Engineer: The target is a bacterial N-acetyltransferase: MSIRLGSLRPRDRARVAELLVSTAVFSREEIDVALQLFDASVADDDVVGADDAHVPDYEFTGAFDGEQLLGYACAGPTPATEGTFDLYWLAVDAAAQGKGIGTTLVRAVERSLRERGARMLLVETSSRPDYSNTRAFYTRCGYTEAARIKDFYAPADDRIMLNTRLTPERGAATR
The starting binder is: SEEARRLLPVLYDEHAYARELVKDFPRPEYQAVFDALDAEFHALTGDPAQADDAEKVRKLFRKVFDLSVAIVRRFQ

Predicted starting complex, target first:
């Protein structure tokens, strides 16, 4: 298996939908929004209002084996902020999980955002035990806890904000 | 314009969706952003000249859409 990183293409839409469904971790609502966002960001044809409805601030990266899309990541602006982004989707084909593809995608998104002058990338998660794998994954990727609100979602279910800084300080990024 | 008329229903749908999302996942930061966009939405749709301005309609749609994306993907 030879993994290649690349941009998503309009023809990847059906495969993206398959990936999101196959992971079984996204609601129908999350999948619908992901595809709506794909169409607004990746579809570079003259479909209704594409040039004006285009959302160029969203960052997409795909992981491919030959022509087959095995996973993708999408990050986009955090509303009402300057230079802060959220990692909105990270999906890897269930059959391809456990092979470092998720980490590779995260690093690619980070690199691309860093080149664009983004300051930080956020991941919100839960303190629940069934989210321990998610927390461990992002910790291994170098994300650290920036904030926590105890019992935010429910008793014993804290809101945890993980982040990584993409540029140490404005003006210092050239080093 | 013809483009504004095509885009307005899309903006209406997205605004209604964002309103439901903020209600279902209430947070001060989401509520604050939505309240500002809701005021913008009311001002735009209540003024025929603004509602006919395709650029204004598109820009407001994008802001509302960005909020919806953030709320839907609120945590991993």
């Amino acid at each position: 298996m030879s993994i290649r990183l690349g941009s998503l293409r309009p023809r990847d839409r059906a495969r993206v939908a398959e990936l999101l469904v196959s992971t079984a971790v996204f609601s129908r609502e999350e999948i619908d929004v992901a595809l709506q966002l794909f169409d607004a960001s990746v579809a570079d044809d003259d479909v209704v209002g594409a040039d004006d409805a285009h959302v160029p601030d969203y960052e997409f990266t795909g992981a491919f084996d030959g022509e087959q899309l095995l996973g993708y990541a999408c990050a986009g602006p955090t509303p009402a902020t300057e230079g802060t982004f959220d990692l909105y989707w990270l999906a890897v084909d269930a059959a391809a999980q456990g092979k470092g593809i998720g980490t590779t995608l995260v690093r690619a998104v980070e690199r691309s955002l860093r080149e664009r002058g983004a300051r930080m990338l956020l991941v919100e998660t839960s303190s629940r035990p069934d989210y321990s794998n998610t927390r461990a994954f992002y910790t291994r990727c170098g994300y650290t806890e920036a904030a926590r609100i105890k019992d935010f979602y429910a008793p014993a279910d804290d809101r945890i904000m993980l982040n990584t800084r993409l540029t140490p300080e404005r003006g210092a990024a050239t080093r | 314009s013809e483009e504004a008329r095509r885009l307005l229903p899309v903006l209406y749908d997205e605004h209604a969706y964002a309103r439901e999302l903020v209600k279902d996942f209430p947070r001060p930061e989401y509520q604050a952003v939505f309240d500002a966009l809701d005021a913008e939405f009311h001002a735009l749709t209540g003024d025929p000249a603004q509602a006919d301005d395709a650029e204004k309609v598109r820009k407001l749609f994008r802001k509302v859409f960005d909020l919806s994306v953030a709320i839907v993907r609120r945590f991993q």

Analyst: Every structure and outcome here is computed, with nothing measured in an assay.

Engineer: The first trial is E3R/F65L/F75P. In the binder, Glu3 in helix 1 has no stable contact, Phe65 in helix 4 rests on target Gln36 and Leu37, and Phe75 in the tail grazes target Tyr131. How does the variant fare against the start?

Analyst: It is predicted to fare far better and becomes the template, the design we build on. The binder shifts. Arg3 hydrogen-bonds to the backbone of target Asp46, Leu65 keeps the same partners, and Pro75 nestles against target Thr125, Ser126, Tyr131 and Tyr153. A positive charge plausibly suits the acidic region around Asp46, but no substitution can take the credit alone.

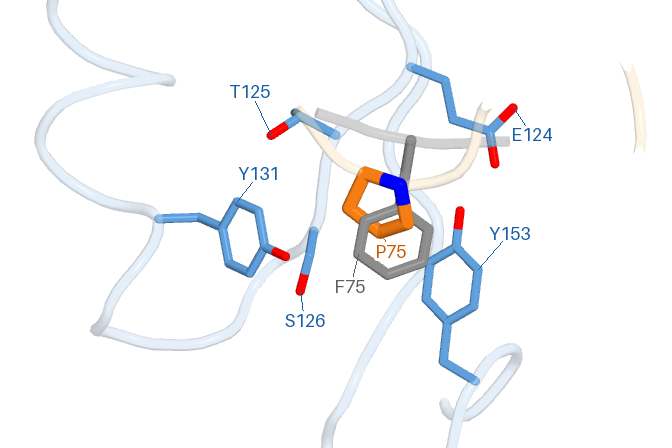
F75P near target Glu124, Thr125, Ser126, Tyr131 and Tyr153, with the old side chain gray, the new one orange and target residues blue. Only one of the repeated predictions is pictured each time, with dashes for its possible hydrogen bonds; the description keeps to bonds found in a majority of the models.

Engineer: Binder Leu7 lies against target Asp46 and Val47, and loop residue Arg27 brushes target Phe152 and Tyr153. In the tail, Arg73 forms a salt bridge with target Asp86 and leans on Tyr88, Trp89 and Glu124. Say whether L7F/R27E/R73D raises binding.

Analyst: It doesn't; predicted binding falls steeply, and the variant cannot be placed reliably on the target. Turning arginines into acids near an acidic surface may cause repulsion, though Phe7 could also contribute.

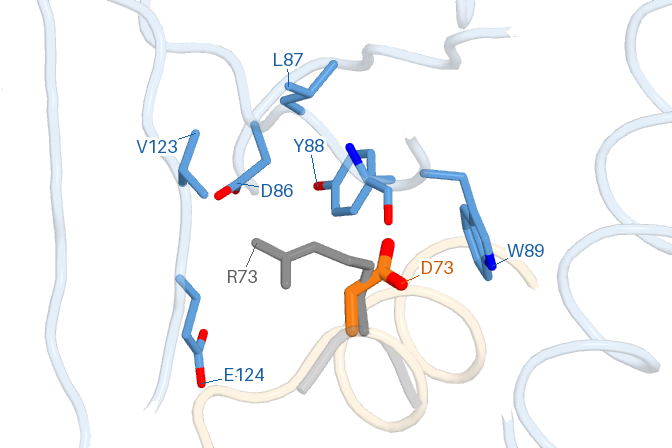
R73D overlaid on the template's pose, near target Asp86, Tyr88, Trp89 and Glu124.

Engineer: Tyr17 in binder helix 1 hydrogen-bonds to target Asp32. Val69 in helix 4 touches target Val33, Leu37, Tyr88 and Trp89, and binder Pro75 sits in the patch around target Tyr131. Does Y17L/V69I/P75A make it bind better?

Analyst: No, predicted binding stays about the same, so the template stands. In a shifted pose, Leu17 touches target Asp32 and Val33, Ile69 keeps only Val33, and Ala75 has no lasting partner. Gains elsewhere, including a salt bridge from binder Arg3 to target Asp44, may offset the losses.

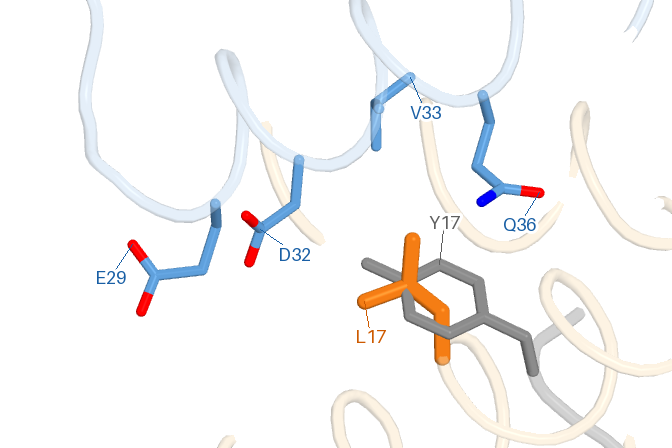
Y17L beside target Glu29, Asp32, Val33 and Gln36.

Engineer: R73W alone replaces the arginine that pairs with target Asp86. Is that a neutral change?

Analyst: No, it is predicted to be strongly detrimental. Trp73 still lies against target Tyr88, Trp89 and Glu124, but the salt bridge is gone, and binder Gln76 loses its hydrogen bonds to the target backbone. This suggests that bulk cannot stand in for the positive charge.

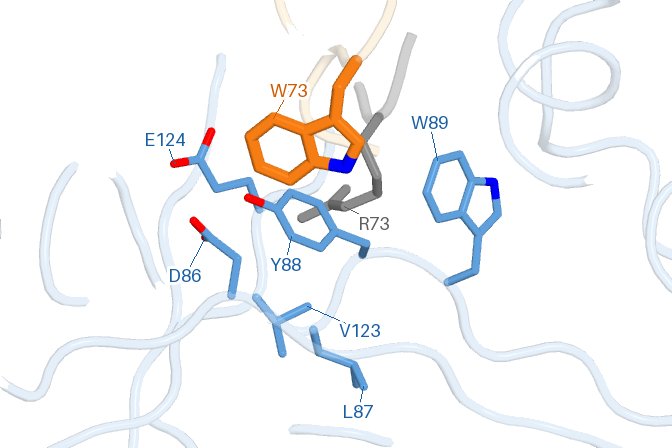
R73W among target Asp86, Tyr88, Trp89 and Glu124.

Engineer: Binder Glu29 in helix 2 skims target Phe152. In helix 4, Glu55 sits near the like charge of target Asp51, and Ser68 touches target Val33. What happens to affinity with E29R/E55I/S68Q?

Analyst: Computed affinity falls sharply. Arg29 and Ile55 find no regular partner, while Gln68 keeps Val33 and hydrogen-bonds to target Gln36. Binder Val69 loses Val33, so the longer glutamine may crowd its neighbour, but this trial doesn't isolate it.

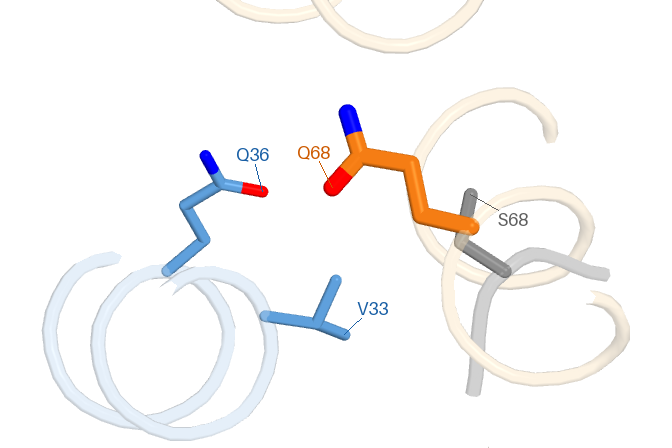
S68Q beside target Val33 and Gln36.

Engineer: Val72 in binder helix 4 fits among target Glu29, Glu30, Val33 and Trp89. How does V72A fare compared with the template?

Analyst: It fares worse in the prediction. Ala72 reaches only Val33, so valine's branched side chain probably fills space that a methyl group leaves empty.

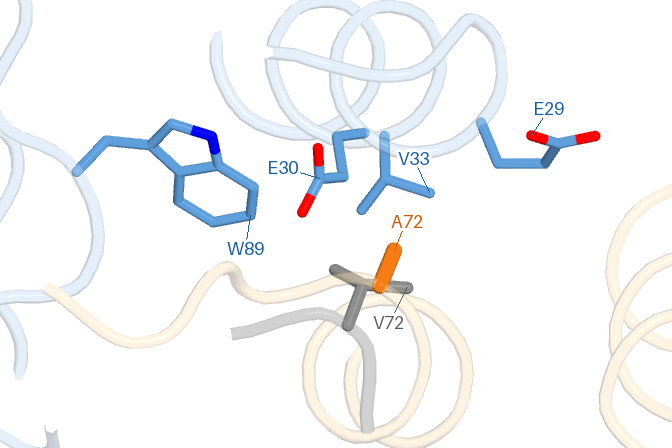
V72A with target Glu29, Glu30, Val33 and Trp89.

Engineer: Binder Arg27 makes only glancing contact with target Phe152 and Tyr153. Say whether R27L raises binding.

Analyst: It doesn't; modelled binding is flat, and the template keeps arginine. Leu27 makes no persistent contact, which fits a peripheral position whose positive charge contributes little.

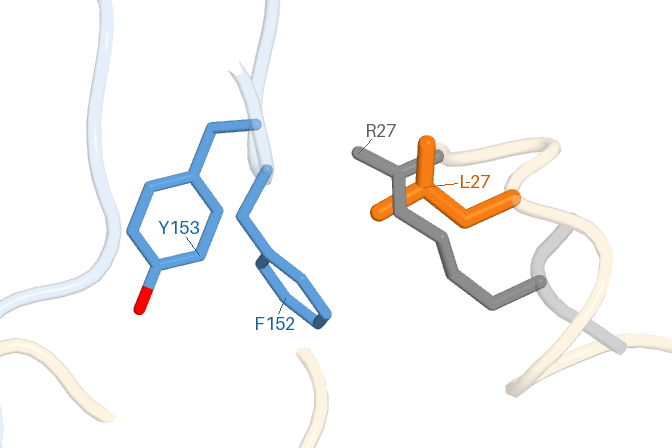
R27L near target Phe152 and Tyr153.

Engineer: Back to binder Tyr17, with its hydrogen bond to target Asp32. Does Y17L by itself improve binding?

Analyst: No, it is expected to bind far worse. Leu17 touches target Asp32 and Val33 but has no hydroxyl to donate that bond, a likely cause. The same substitution is tolerated alongside V69I/P75A, perhaps because the shifted pose there compensates.

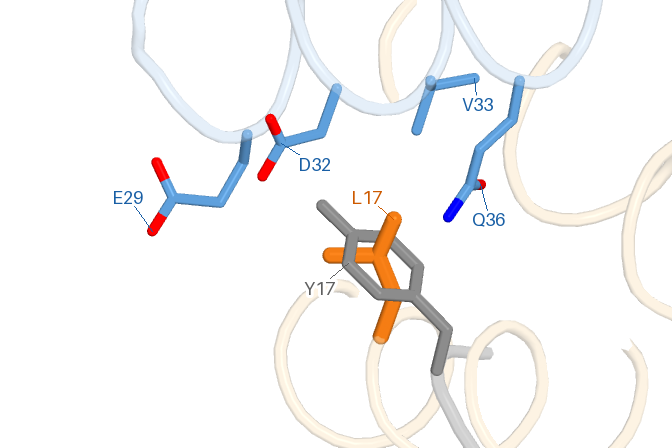
Y17L alone, with target Glu29, Asp32, Val33 and Gln36.

Engineer: Glu14 in binder helix 1 only just reaches target Gln36. Is E14A neutral?

Analyst: No, it is predicted to be highly beneficial, and this variant becomes the template. Ala14 still only grazes Gln36, but the binder repositions: Arg3 forms a salt bridge with target Asp44, and Leu7 settles on target Ala43 and Asp44, while helix 4 gives up some contacts. Removing a negative charge may let helix 1 sit more comfortably against the acidic target helix.

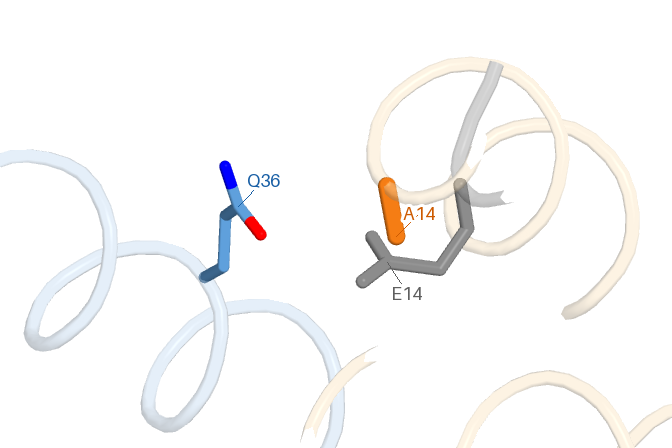
E14A opposite target Gln36.

Engineer: Binder Ser68 still rests on target Val33. What happens to affinity with S68W?

Analyst: Predicted affinity drops steeply. Trp68 touches target Val33 and Gln36, but the pose moves, and binder Arg3 and Leu7 lose their new contacts. Together with the glutamine variant, this suggests there is little room here.

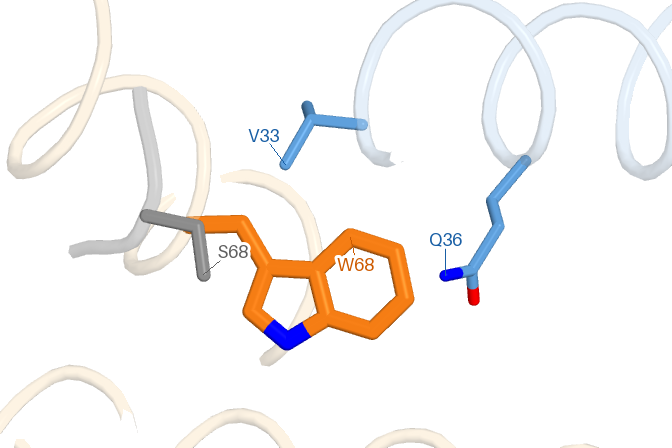
S68W against target Val33 and Gln36.

Engineer: Binder Arg3 and Arg6 form salt bridges with target Asp44 and Asp46 respectively, and loop residue Phe25 leans on target Glu29. How does R3E/R6T/F25K fare?

Analyst: Far worse, by the prediction. None of the new side chains holds on to the target, and the pose changes. Losing the charge pairing is a plausible cause, though it can't be separated from losing the phenylalanine.

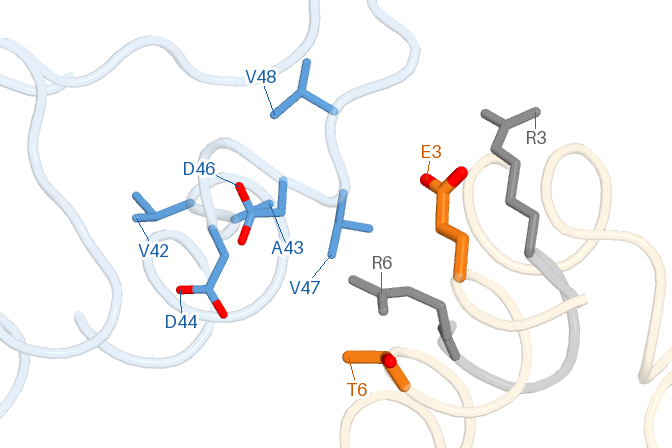
R3E/R6T along the target stretch from Val42 to Val48.

Engineer: F25Q/S68A/R73N again alters the residues on target Glu29 and Val33. It also replaces Arg73, which in this template touches target Trp89 and hydrogen-bonds to the backbone of target Tyr88. Say whether it raises binding.

Analyst: It doesn't; it greatly lowers computed binding. Gln25 has no settled contact, Ala68 hardly reaches Val33, and Asn73 only brushes target Glu30, Glu124 and Tyr153. Binder Tyr17 also loses its hydrogen bond. The loss fits the other Arg73 replacements, but any of these substitutions may contribute.

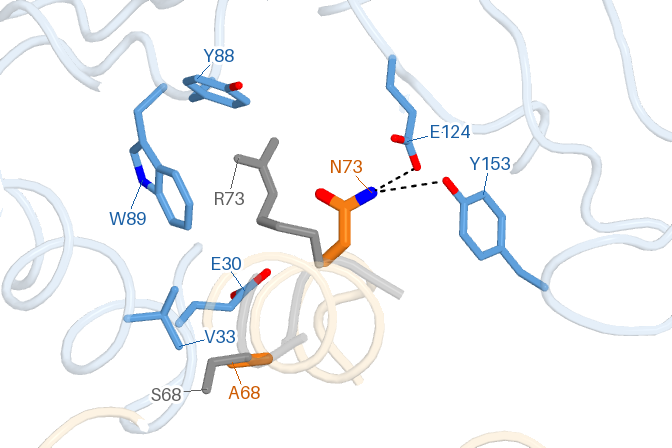
S68A/R73N near target Glu30, Val33, Tyr88, Trp89, Glu124 and Tyr153.

Engineer: Arg62 in binder helix 4 forms a salt bridge with target Asp57, lies against target Tyr58 and Pro79, and hydrogen-bonds to target Tyr88 and the Pro77 backbone. Does R62E make it bind better?

Analyst: No, it is predicted to bind far worse. Glu62 hydrogen-bonds to the Asp57 backbone, and its own backbone bonds to Tyr58, but its charge now sits beside that of Asp57. The binder shifts and helix 1 loses packing. Repulsion probably adds to the cost of dismantling the arginine's network.

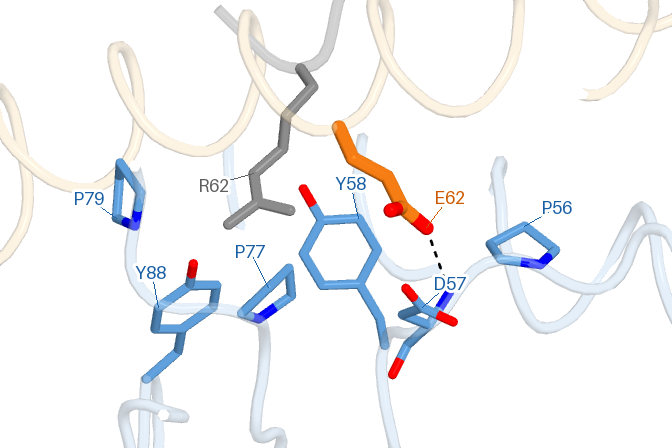
R62E among target Asp57, Tyr58, Pro77, Pro79 and Tyr88.

Engineer: R62P removes that same arginine without adding an acid. Is it neutral?

Analyst: No, it is modelled as detrimental, though less severely than glutamate. Pro62 touches only target Pro56, and the pose moves again. Proline can also strain a helix, but both results point to the value of the arginine's contacts.

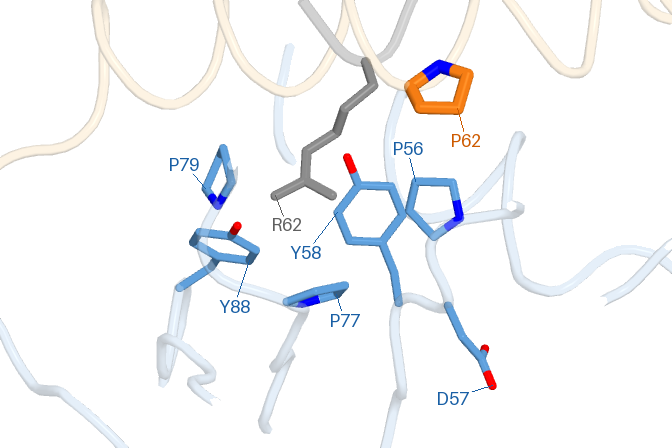
R62P near target Pro56, Asp57, Tyr58, Pro77, Pro79 and Tyr88.

Engineer: Asp66 in binder helix 4 lightly touches target Tyr58 and Pro79. What happens to affinity with D66I?

Analyst: Expected affinity falls a long way. Ile66 merely skims Tyr58, while the binder moves, breaking the Arg3 salt bridge and Leu7's packing on target Ala43 and Asp44. The local contacts don't explain so large an effect.

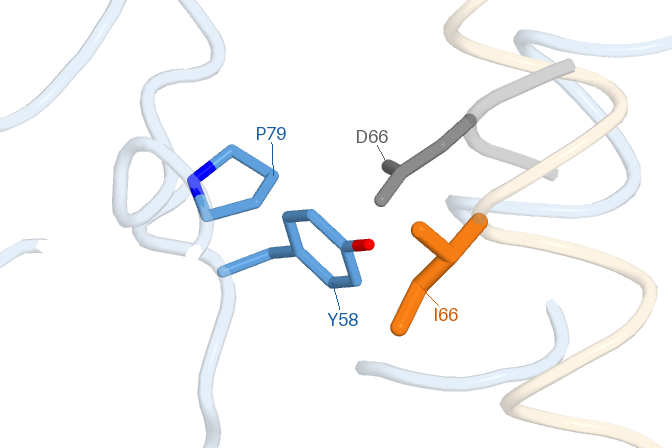
D66I beside target Tyr58 and Pro79.

Engineer: In this template, binder Pro75 rests on target Tyr153. How does P75G fare?

Analyst: It is predicted to fare better and becomes the template. Gly75 only grazes the target, but binder Arg74 gains a backbone hydrogen bond to target Glu30 and contact with target Tyr131. Glycine's flexibility may let its neighbour settle in.

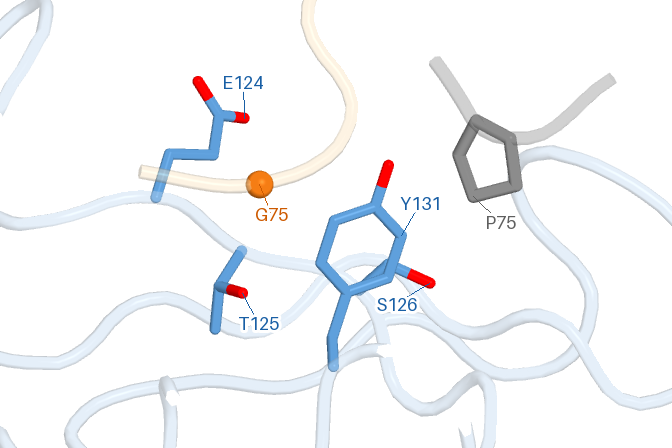
P75G, with the proline-bearing binder overlaid on the variant's pose, near target Glu124, Thr125, Ser126 and Tyr131.

Engineer: Which design ranks highest overall?

Analyst: The one carrying E3R/E14A/F65L/F75G, predicted to bind far better than the start, with a confidently modelled interface: SERARRLLPVLYDAHAYARELVKDFPRPEYQAVFDALDAEFHALTGDPAQADDAEKVRKLFRKVLDLSVAIVRRGQ

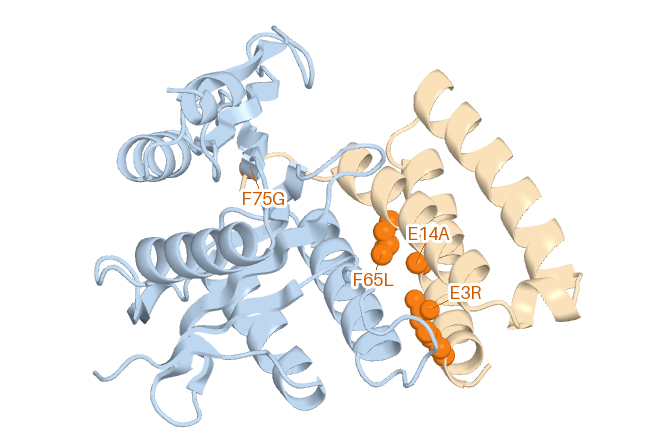
The final complex, with the target pale blue, the binder pale orange and the side chains that differ from the start as orange spheres.

Engineer: What does this target want from a binder?

Analyst: The predictions favor arginines facing its acidic patches. Single substitutions support this at binder position 62, by target Asp57, and at 73, which pairs with target Glu124 in the final design. Binder Arg3 and Arg6 also appear useful, though that evidence comes from combined substitutions.

They also favor binder Tyr17 for its hydrogen bond to target Asp32, and valine at 72 for packing, alongside the hydrophobic contacts of binder Leu65 and Val69. Small residues suit other positions: alanine at 14, serine at 68 and glycine at 75. Position 27 tolerates losing its charge.

They disfavor acids at binder positions 14 and 62, proline at 62, bulk at 68, tryptophan at 73 and isoleucine in place of Asp66. As positions 14 and 66 show, even a residue that scarcely meets the target can strongly affect predicted binding.